Researcher: A tryptophan on a helix stands out at this site, on a WYL domain-containing protein from Collinsella sp. AF33-16.

The target sequence is MGHSVCRISYRSMDDARPRERLVDPLRITANGDQTYLIAWDIAVDEQRTYRMDKIEGLALTEDSVVPHAPDVASLHDSLARTQRSAKLLMPFDMAEHLDWAGITLIERSGTDMATVTVHYGSERWLLSQIIAAGGAIRILDDPALSKRLCDMAKTLVCPL

The starting 85-residue minibinder is SKKRRKRLKKRLKKLINFLEQLEAMFDEAKEDGDKEKRELVKQEIDEVQKYIEALFKALEDDDDDEEVKKLMKRFKKVLEKLKKQ

Co-folded model of the target and the binder:
Amino acid sequence: MGHSVCRISYRSMDDARPRERLVDPLRITANGDQTYLIAWDIAVDEQRTYRMDKIEGLALTEDSVVPHAPDVASLHDSLARTQRSAKLLMPFDMAEHLDWAGITLIERSGTDMATVTVHYGSERWLLSQIIAAGGAIRILDDPALSKRLCDMAKTLVCPL
Amino acid sequence: SKKRRKRLKKRLKKLINFLEQLEAMFDEAKEDGDKEKRELVKQEIDEVQKYIEALFKALEDDDDDEEVKKLMKRFKKVLEKLKKQ
Repeated sequence: MGHSVCRISYRSMDDARPRERLVDPLRITANGDQTYLIAWDIAVDEQRTYRMDKIEGLALTEDSVVPHAPDVASLHDSLARTQRSAKLLMPFDMAEHLDWAGITLIERSGTDMATVTVHYGSERWLLSQIIAAGGAIRILDDPALSKRLCDMAKTLVCPL
Repeated sequence: SKKRRKRLKKRLKKLINFLEQLEAMFDEAKEDGDKEKRELVKQEIDEVQKYIEALFKALEDDDDDEEVKKLMKRFKKVLEKLKKQ
């Protein structure tokens, strides 16, 4: 699947003039009387939703035939359908460098810590990541998940 | 460019993580005997795998990129797990 990067001229509500953005178009959707372009914004490296009536110019560029994956929002949607989320307390520097697809929120908590909200597809995967962090990640407000982490950890130290 | 390369690597990392989670979901669906979930997850695996392969091809022009080599290793490990299923 090949994608072309597009240059769009987009006027947000706060801007007196349209701004140019490089995007990888993903799909067009309708909601009510409005039509939206769902695209990956190259500069901010995030999926954005653009109202079509605010796009004042659109041109294909010579950049890229590399398909962009289903965007981060599509990955979040797939993981959100599992209805599994966790709140995790960890160092802020760790939170900022996570490459987890399902992160929906990172909130600074004090000077050095962050609360990360993450949707996940597999509890086994999530718990293994927490264990691999060597105690740096703590599960918040979920005693059942915390118990399952503890149970998993016991199998690692008492093999029979 | 250097900026484009950094962007592609960032996306590649997230996709490989998503693939790792999909593999775990597939394995669990198989253990649970949930054929519908297994099929849905397999479809996403196939699509995500294609995107990852395209990103590696776009990044292959620098043989000395150790970060890309590490990501390829990580990707191949997930593929090996999928093959055993």

How do they meet?

Modeller: Every structure and outcome here is computed, and none has been checked by experiment. The binder's first helix runs along the site, with Gln21 against that tryptophan, the target's Trp125. The second helix meets a proline-rich target loop, and the third reaches target Asp99.

Researcher: True or false: with Gln21→Val and Tyr51→Ile, the binder no longer binds as well as the starting design.

Modeller: True, it is predicted to bind less well, so the start remains the current lead. Gln21 hydrogen-bonds to the backbone of target Gly121, while Tyr51, on the second helix, covers the target loop from Pro67 to Pro70. The variant cannot be placed reliably, and neither edit can be blamed alone.

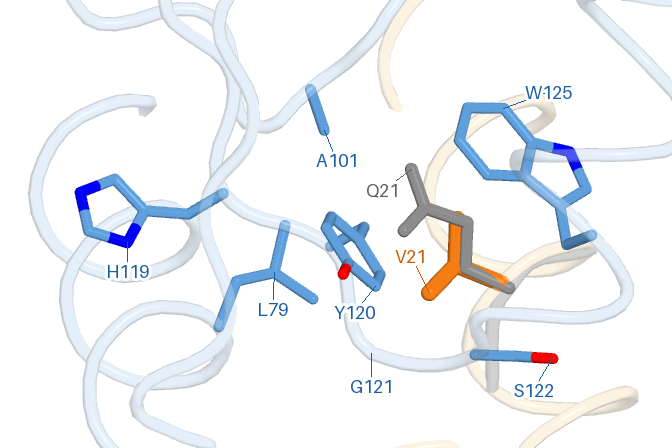
Gln21→Val, overlaid on the earlier pose near target Gly121 and Trp125, with the old side chain gray, the new one orange and target residues blue. Only one of the repeated predictions is pictured each time, with dashes for its possible hydrogen bonds; the discussion ignores those that don't recur across predictions.

Researcher: Would ordering Glu44→Gln give me a better binder?

Modeller: Yes, a better one in prediction, and it becomes the current lead. Both side chains hydrogen-bond from the second helix to target Ser78, so the benefit may come from shedding a charge while keeping that bond.

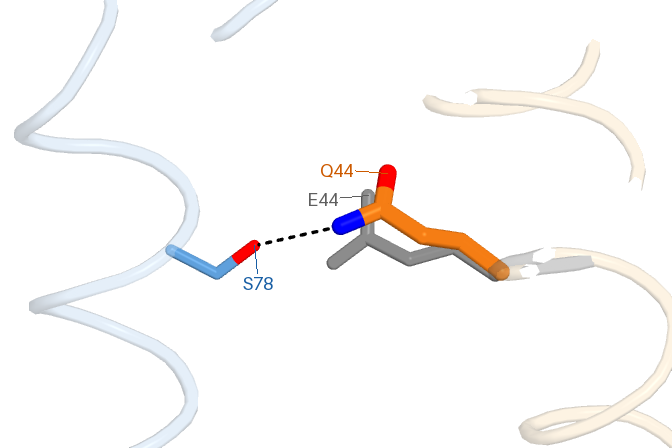
Glu44→Gln beside target Ser78, with the old binder overlaid on the new pose.

Researcher: What happens to affinity with Arg7→Asn?

Modeller: Predicted affinity rises, and the edit is kept. In the current lead, this first-helix arginine only grazes target Glu46, and asparagine makes no lasting contact. Binder Glu47 gains a salt bridge to target Arg27, so the effect may be indirect.

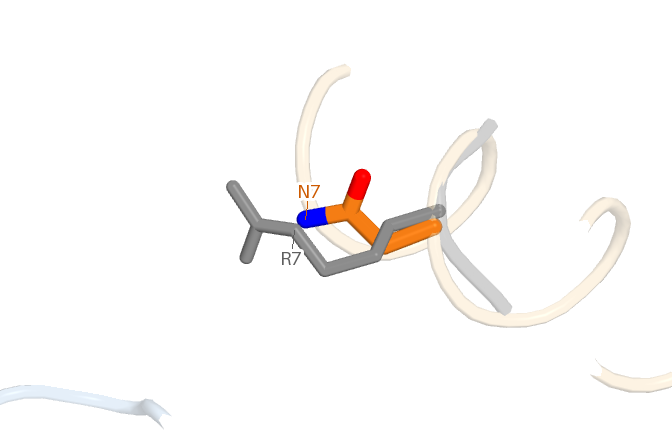
Arg7→Asn, with no target residue near enough to draw.

Researcher: Tell me what Arg11→Asn with Gln21→Lys does to affinity.

Modeller: It lowers predicted affinity sharply, so both are dropped. Binder Arg11 hydrogen-bonds to target Gln47 and the Ala69 backbone, and Gln21 rests against target Trp125. The variant has no dependable pose, so its contacts cannot explain the loss.

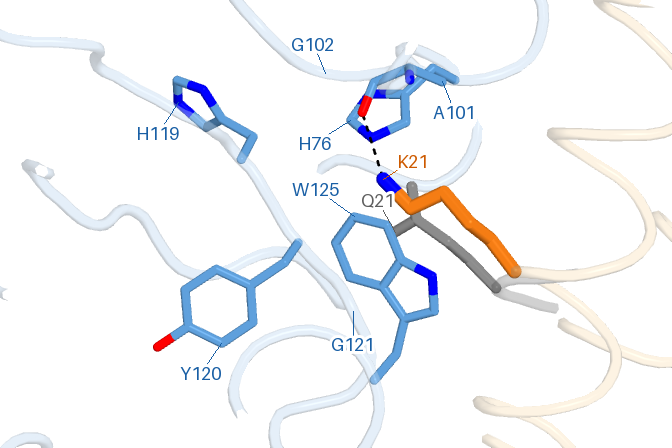
Gln21→Lys near target His76, Gly121 and Trp125.

Researcher: True or false: Asp27→Gln, Glu28→Asp and Leu55→Tyr together weaken binding.

Modeller: False; modelled binding improves, and all three carry forward. On the first helix, Asp28 keeps glutamate's hydrogen bond to target Ser122 and salt bridge to Arg124, while position 27 still only brushes that arginine. On the second, position 55 trades contact with target Ala69 for a light touch on Pro67 and His68. Binder Ala24 now meets target Trp125, though the Glu47 salt bridge goes. No single edit can take the credit.

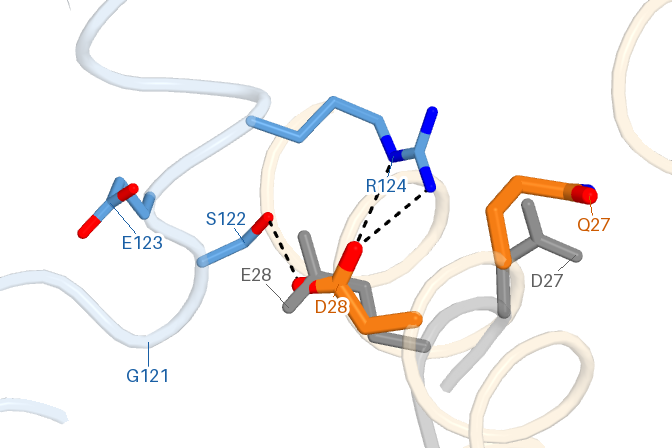
Glu28→Asp and Asp27→Gln near target Ser122 and Arg124.

Researcher: Would Glu20→Leu with Gln49→Ile give me a better binder than I have now?

Modeller: Yes, it is expected to, and both join the current lead. Glu20 hardly reaches target Trp125, whereas leucine lies against it, plausibly a better match for an aromatic ring. Binder Asn17 also exchanges its hydrogen bond to target Ala101 for bonds to Asp99 and Trp125. Position 49 makes no lasting contact either way, but this trial does not separate the edits.

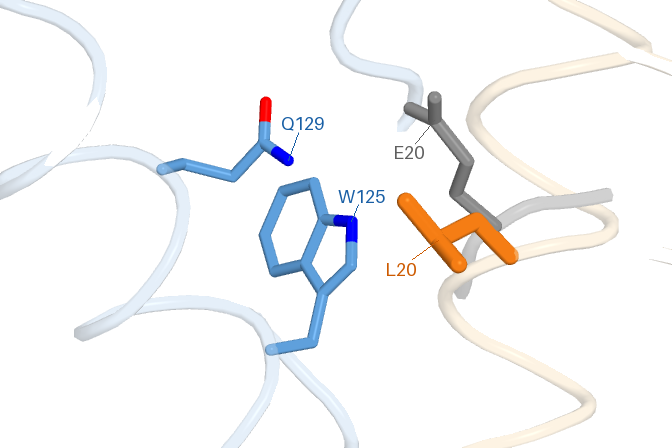
Glu20→Leu beside target Trp125 and Gln129.

Researcher: What happens to affinity when Gln21→Tyr and Leu40→Glu are introduced?

Modeller: Computed affinity falls steeply, and neither is kept. Tyr21 retains the contacts with target Gly121 and Trp125 and adds a hydrogen bond to His76. Glu40, on the second helix, still touches target Leu79, probably a poor neighbour for a charge.

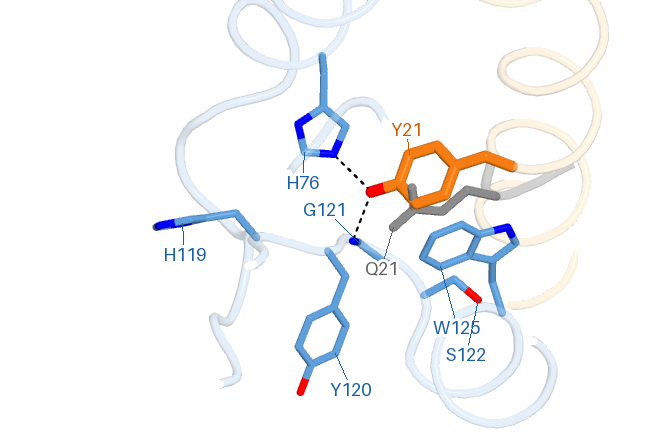
Gln21→Tyr among target His76, Gly121 and Trp125.

Researcher: Tell me what Gln21→Tyr alone does.

Modeller: It greatly lowers predicted affinity even without Glu40, so the current lead stands. The bond to target His76 appears again, but binder Arg4 loses target Ile42 and Ser64, and binder Leu15 moves from target Val72 to Ala69. The bulky ring may nudge the whole helix.

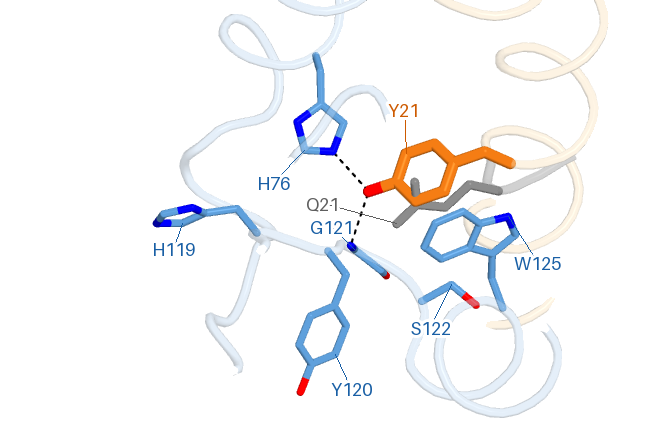
Gln21→Tyr near target His76, Tyr120 and Trp125.

Researcher: True or false: with Phe18→Tyr and Gln21→Tyr, the binder falls short of the current lead.

Modeller: True, it is predicted to bind less well and is set aside. Tyr18 keeps phenylalanine's place among target Val72, Leu75, His76 and Ala101, adding hydrogen bonds to the backbone of Leu75 and His76. The loss is smaller than with Tyr21 alone, so those bonds may partly compensate.

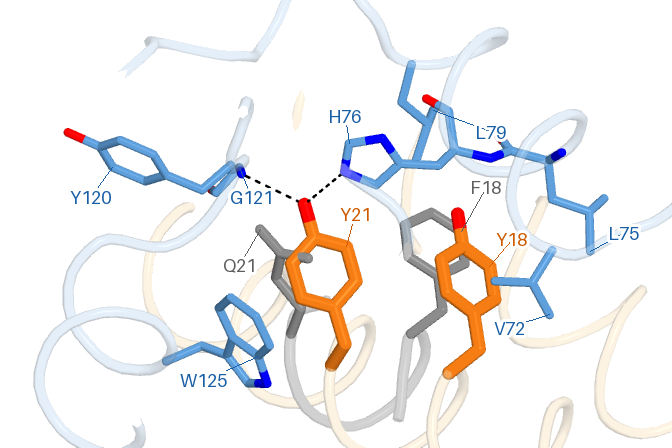
Phe18→Tyr and Gln21→Tyr near target Leu75, His76 and Trp125.

Researcher: Would ordering Leu8→Ser get me a better binder?

Modeller: No, a worse one by prediction, so Leu8 stays. It sits against target Val66 from early in the first helix, while serine has no stable partner. Losing that hydrophobic contact probably loosens this end.

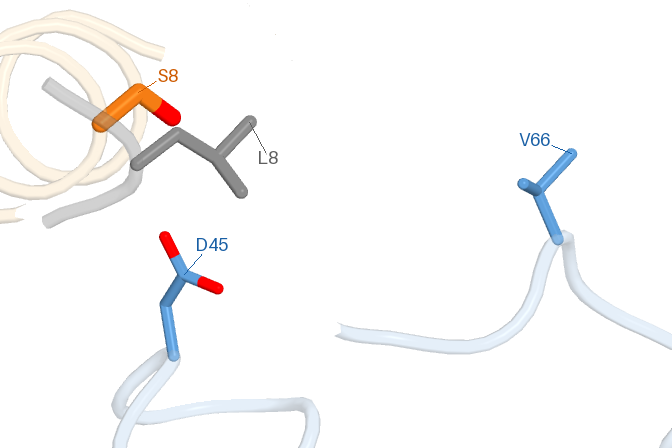
Leu8→Ser near target Asp45 and Val66.

Researcher: What happens to affinity with Lys14→Leu and Phe18→Trp?

Modeller: Modelled affinity falls, and both are discarded. Leu14 keeps lysine's contact with target Asp99 and adds Val72, but removes a positive charge beside an acid. Trp18 gains target Leu79 while losing Val72 and Ala101, perhaps fitting less neatly. Either edit could be responsible.

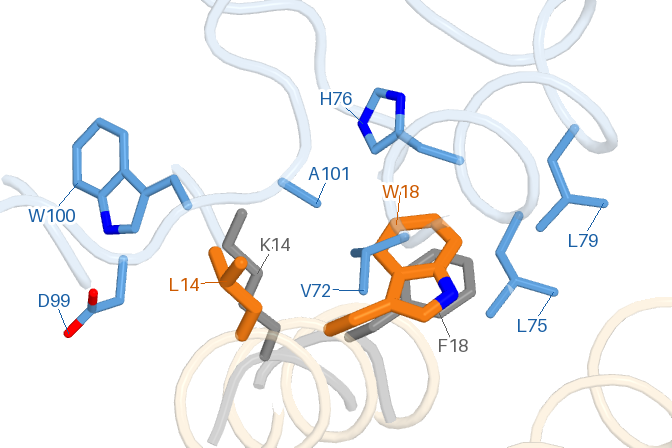
Phe18→Trp and Lys14→Leu near target Val72, Leu79 and Asp99.

Researcher: Tell me what Gln21→Tyr with Lys37→Leu does to affinity.

Modeller: It lowers computed affinity greatly, leaving the current lead unchanged. Position 37, on the second helix, touches target Thr82 with either side chain. Tyr21 again reaches target His76 and binder Leu15 again shifts, suggesting the same problem as with tyrosine alone.

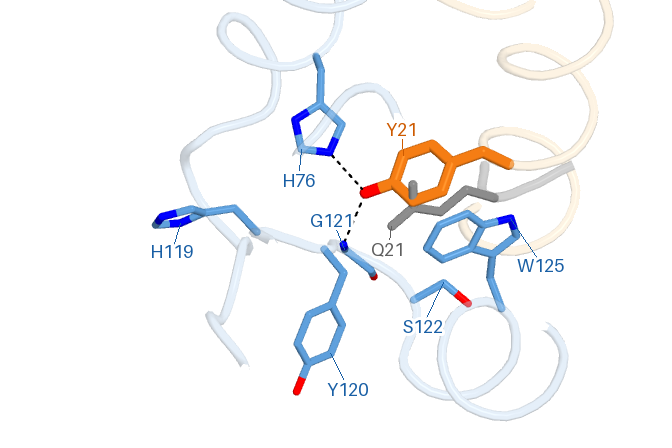
Gln21→Tyr beside target His76, Ser122 and Trp125.

Researcher: True or false: with Lys3→Arg and Asn17→Ser, the binder no longer binds as well.

Modeller: True, predicted binding is weaker, and neither carries forward. Arg3 makes fuller contact with target Ala43. Ser17 still bonds to target Asp99 but loses asparagine's hydrogen bonds to Trp125 and Gln129, and binder Leu20 leaves that tryptophan too. Serine may be too short, though its effect is not isolated.

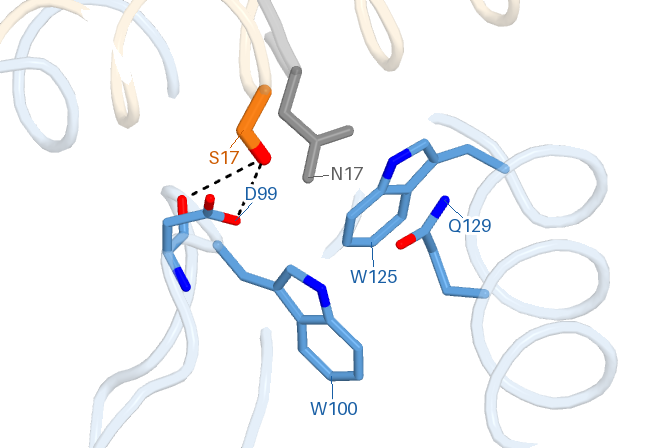
Asn17→Ser among target Asp99, Trp125 and Gln129.

Researcher: Would Met25→Tyr with Lys37→Thr make a better binder?

Modeller: No, it is predicted to be far worse, so the current lead holds. Tyr25 keeps methionine's contacts with target Leu79 and Gly121, loses Ser122 and hydrogen-bonds to Thr82, which binder position 37 no longer reaches. Binder Arg4 and Lys14 lose contacts too, so the ring may be unseating the first helix, but either edit could contribute.

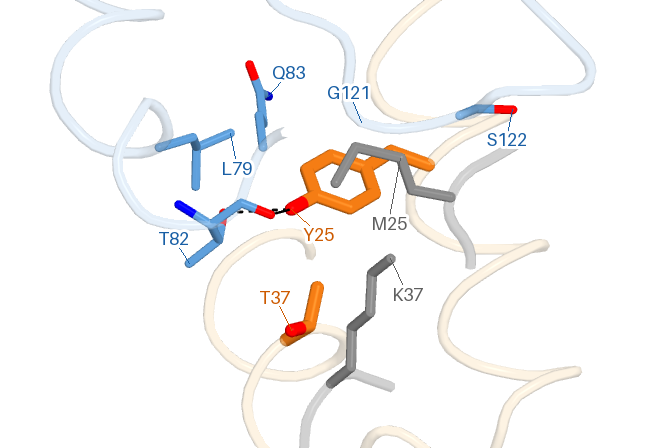
Met25→Tyr and Lys37→Thr near target Leu79, Thr82 and Gly121.

Researcher: What happens to affinity with Lys13→Arg?

Modeller: Expected affinity drops sharply, so Lys13 stays. Lysine only skims target Asp99, whereas arginine forms a salt bridge with it. However, binder Asn17 loses its hydrogen bonds to the side chains of target Asp99 and Trp125. Arginine appears to compete with a more valuable interaction.

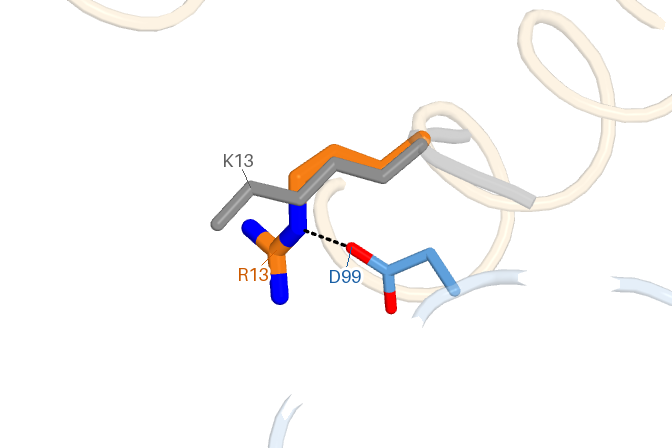
Lys13→Arg beside target Asp99.

Researcher: Which design is best overall?

Modeller: The one carrying Arg7→Asn, Glu20→Leu, Asp27→Gln, Glu28→Asp, Glu44→Gln, Gln49→Ile and Leu55→Tyr. It is predicted to bind far better than the start, with a confidently modelled interface.

Its sequence is SKKRRKNLKKRLKKLINFLLQLEAMFQDAKEDGDKEKRELVKQQIDEVIKYIEAYFKALEDDDDDEEVKKLMKRFKKVLEKLKKQ

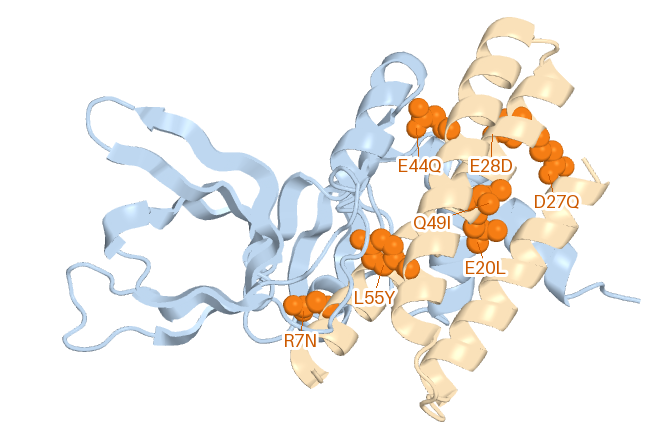
The final complex, with the target pale blue, the binder pale orange and side chains that differ from the start as orange spheres.

Researcher: What does this target want from a binder?

Modeller: The predictions favor a first helix with amides at Asn17 and Gln21 and nonpolar Leu20, all gathered around target Trp125. Binder Leu8, Leu15, Phe18 and Met25 supply hydrophobic contact. Charges pair up around them: binder Asp28 and Glu31 with target Arg124, Arg11 with target Asp45, and Arg74 with target Asp99. On the second helix, the favored design has neutral Gln44 and nonpolar Leu40 at target Leu79, and aromatic Tyr51 over the proline-rich loop.

The predictions argue against tyrosine at binder position 21, serine at 8 and arginine at 13. Less certainly, since these came with other edits, they disfavor shortening Asn17 or enlarging Met25. An added hydrogen bond or salt bridge can be a poor trade when it displaces contacts already in place.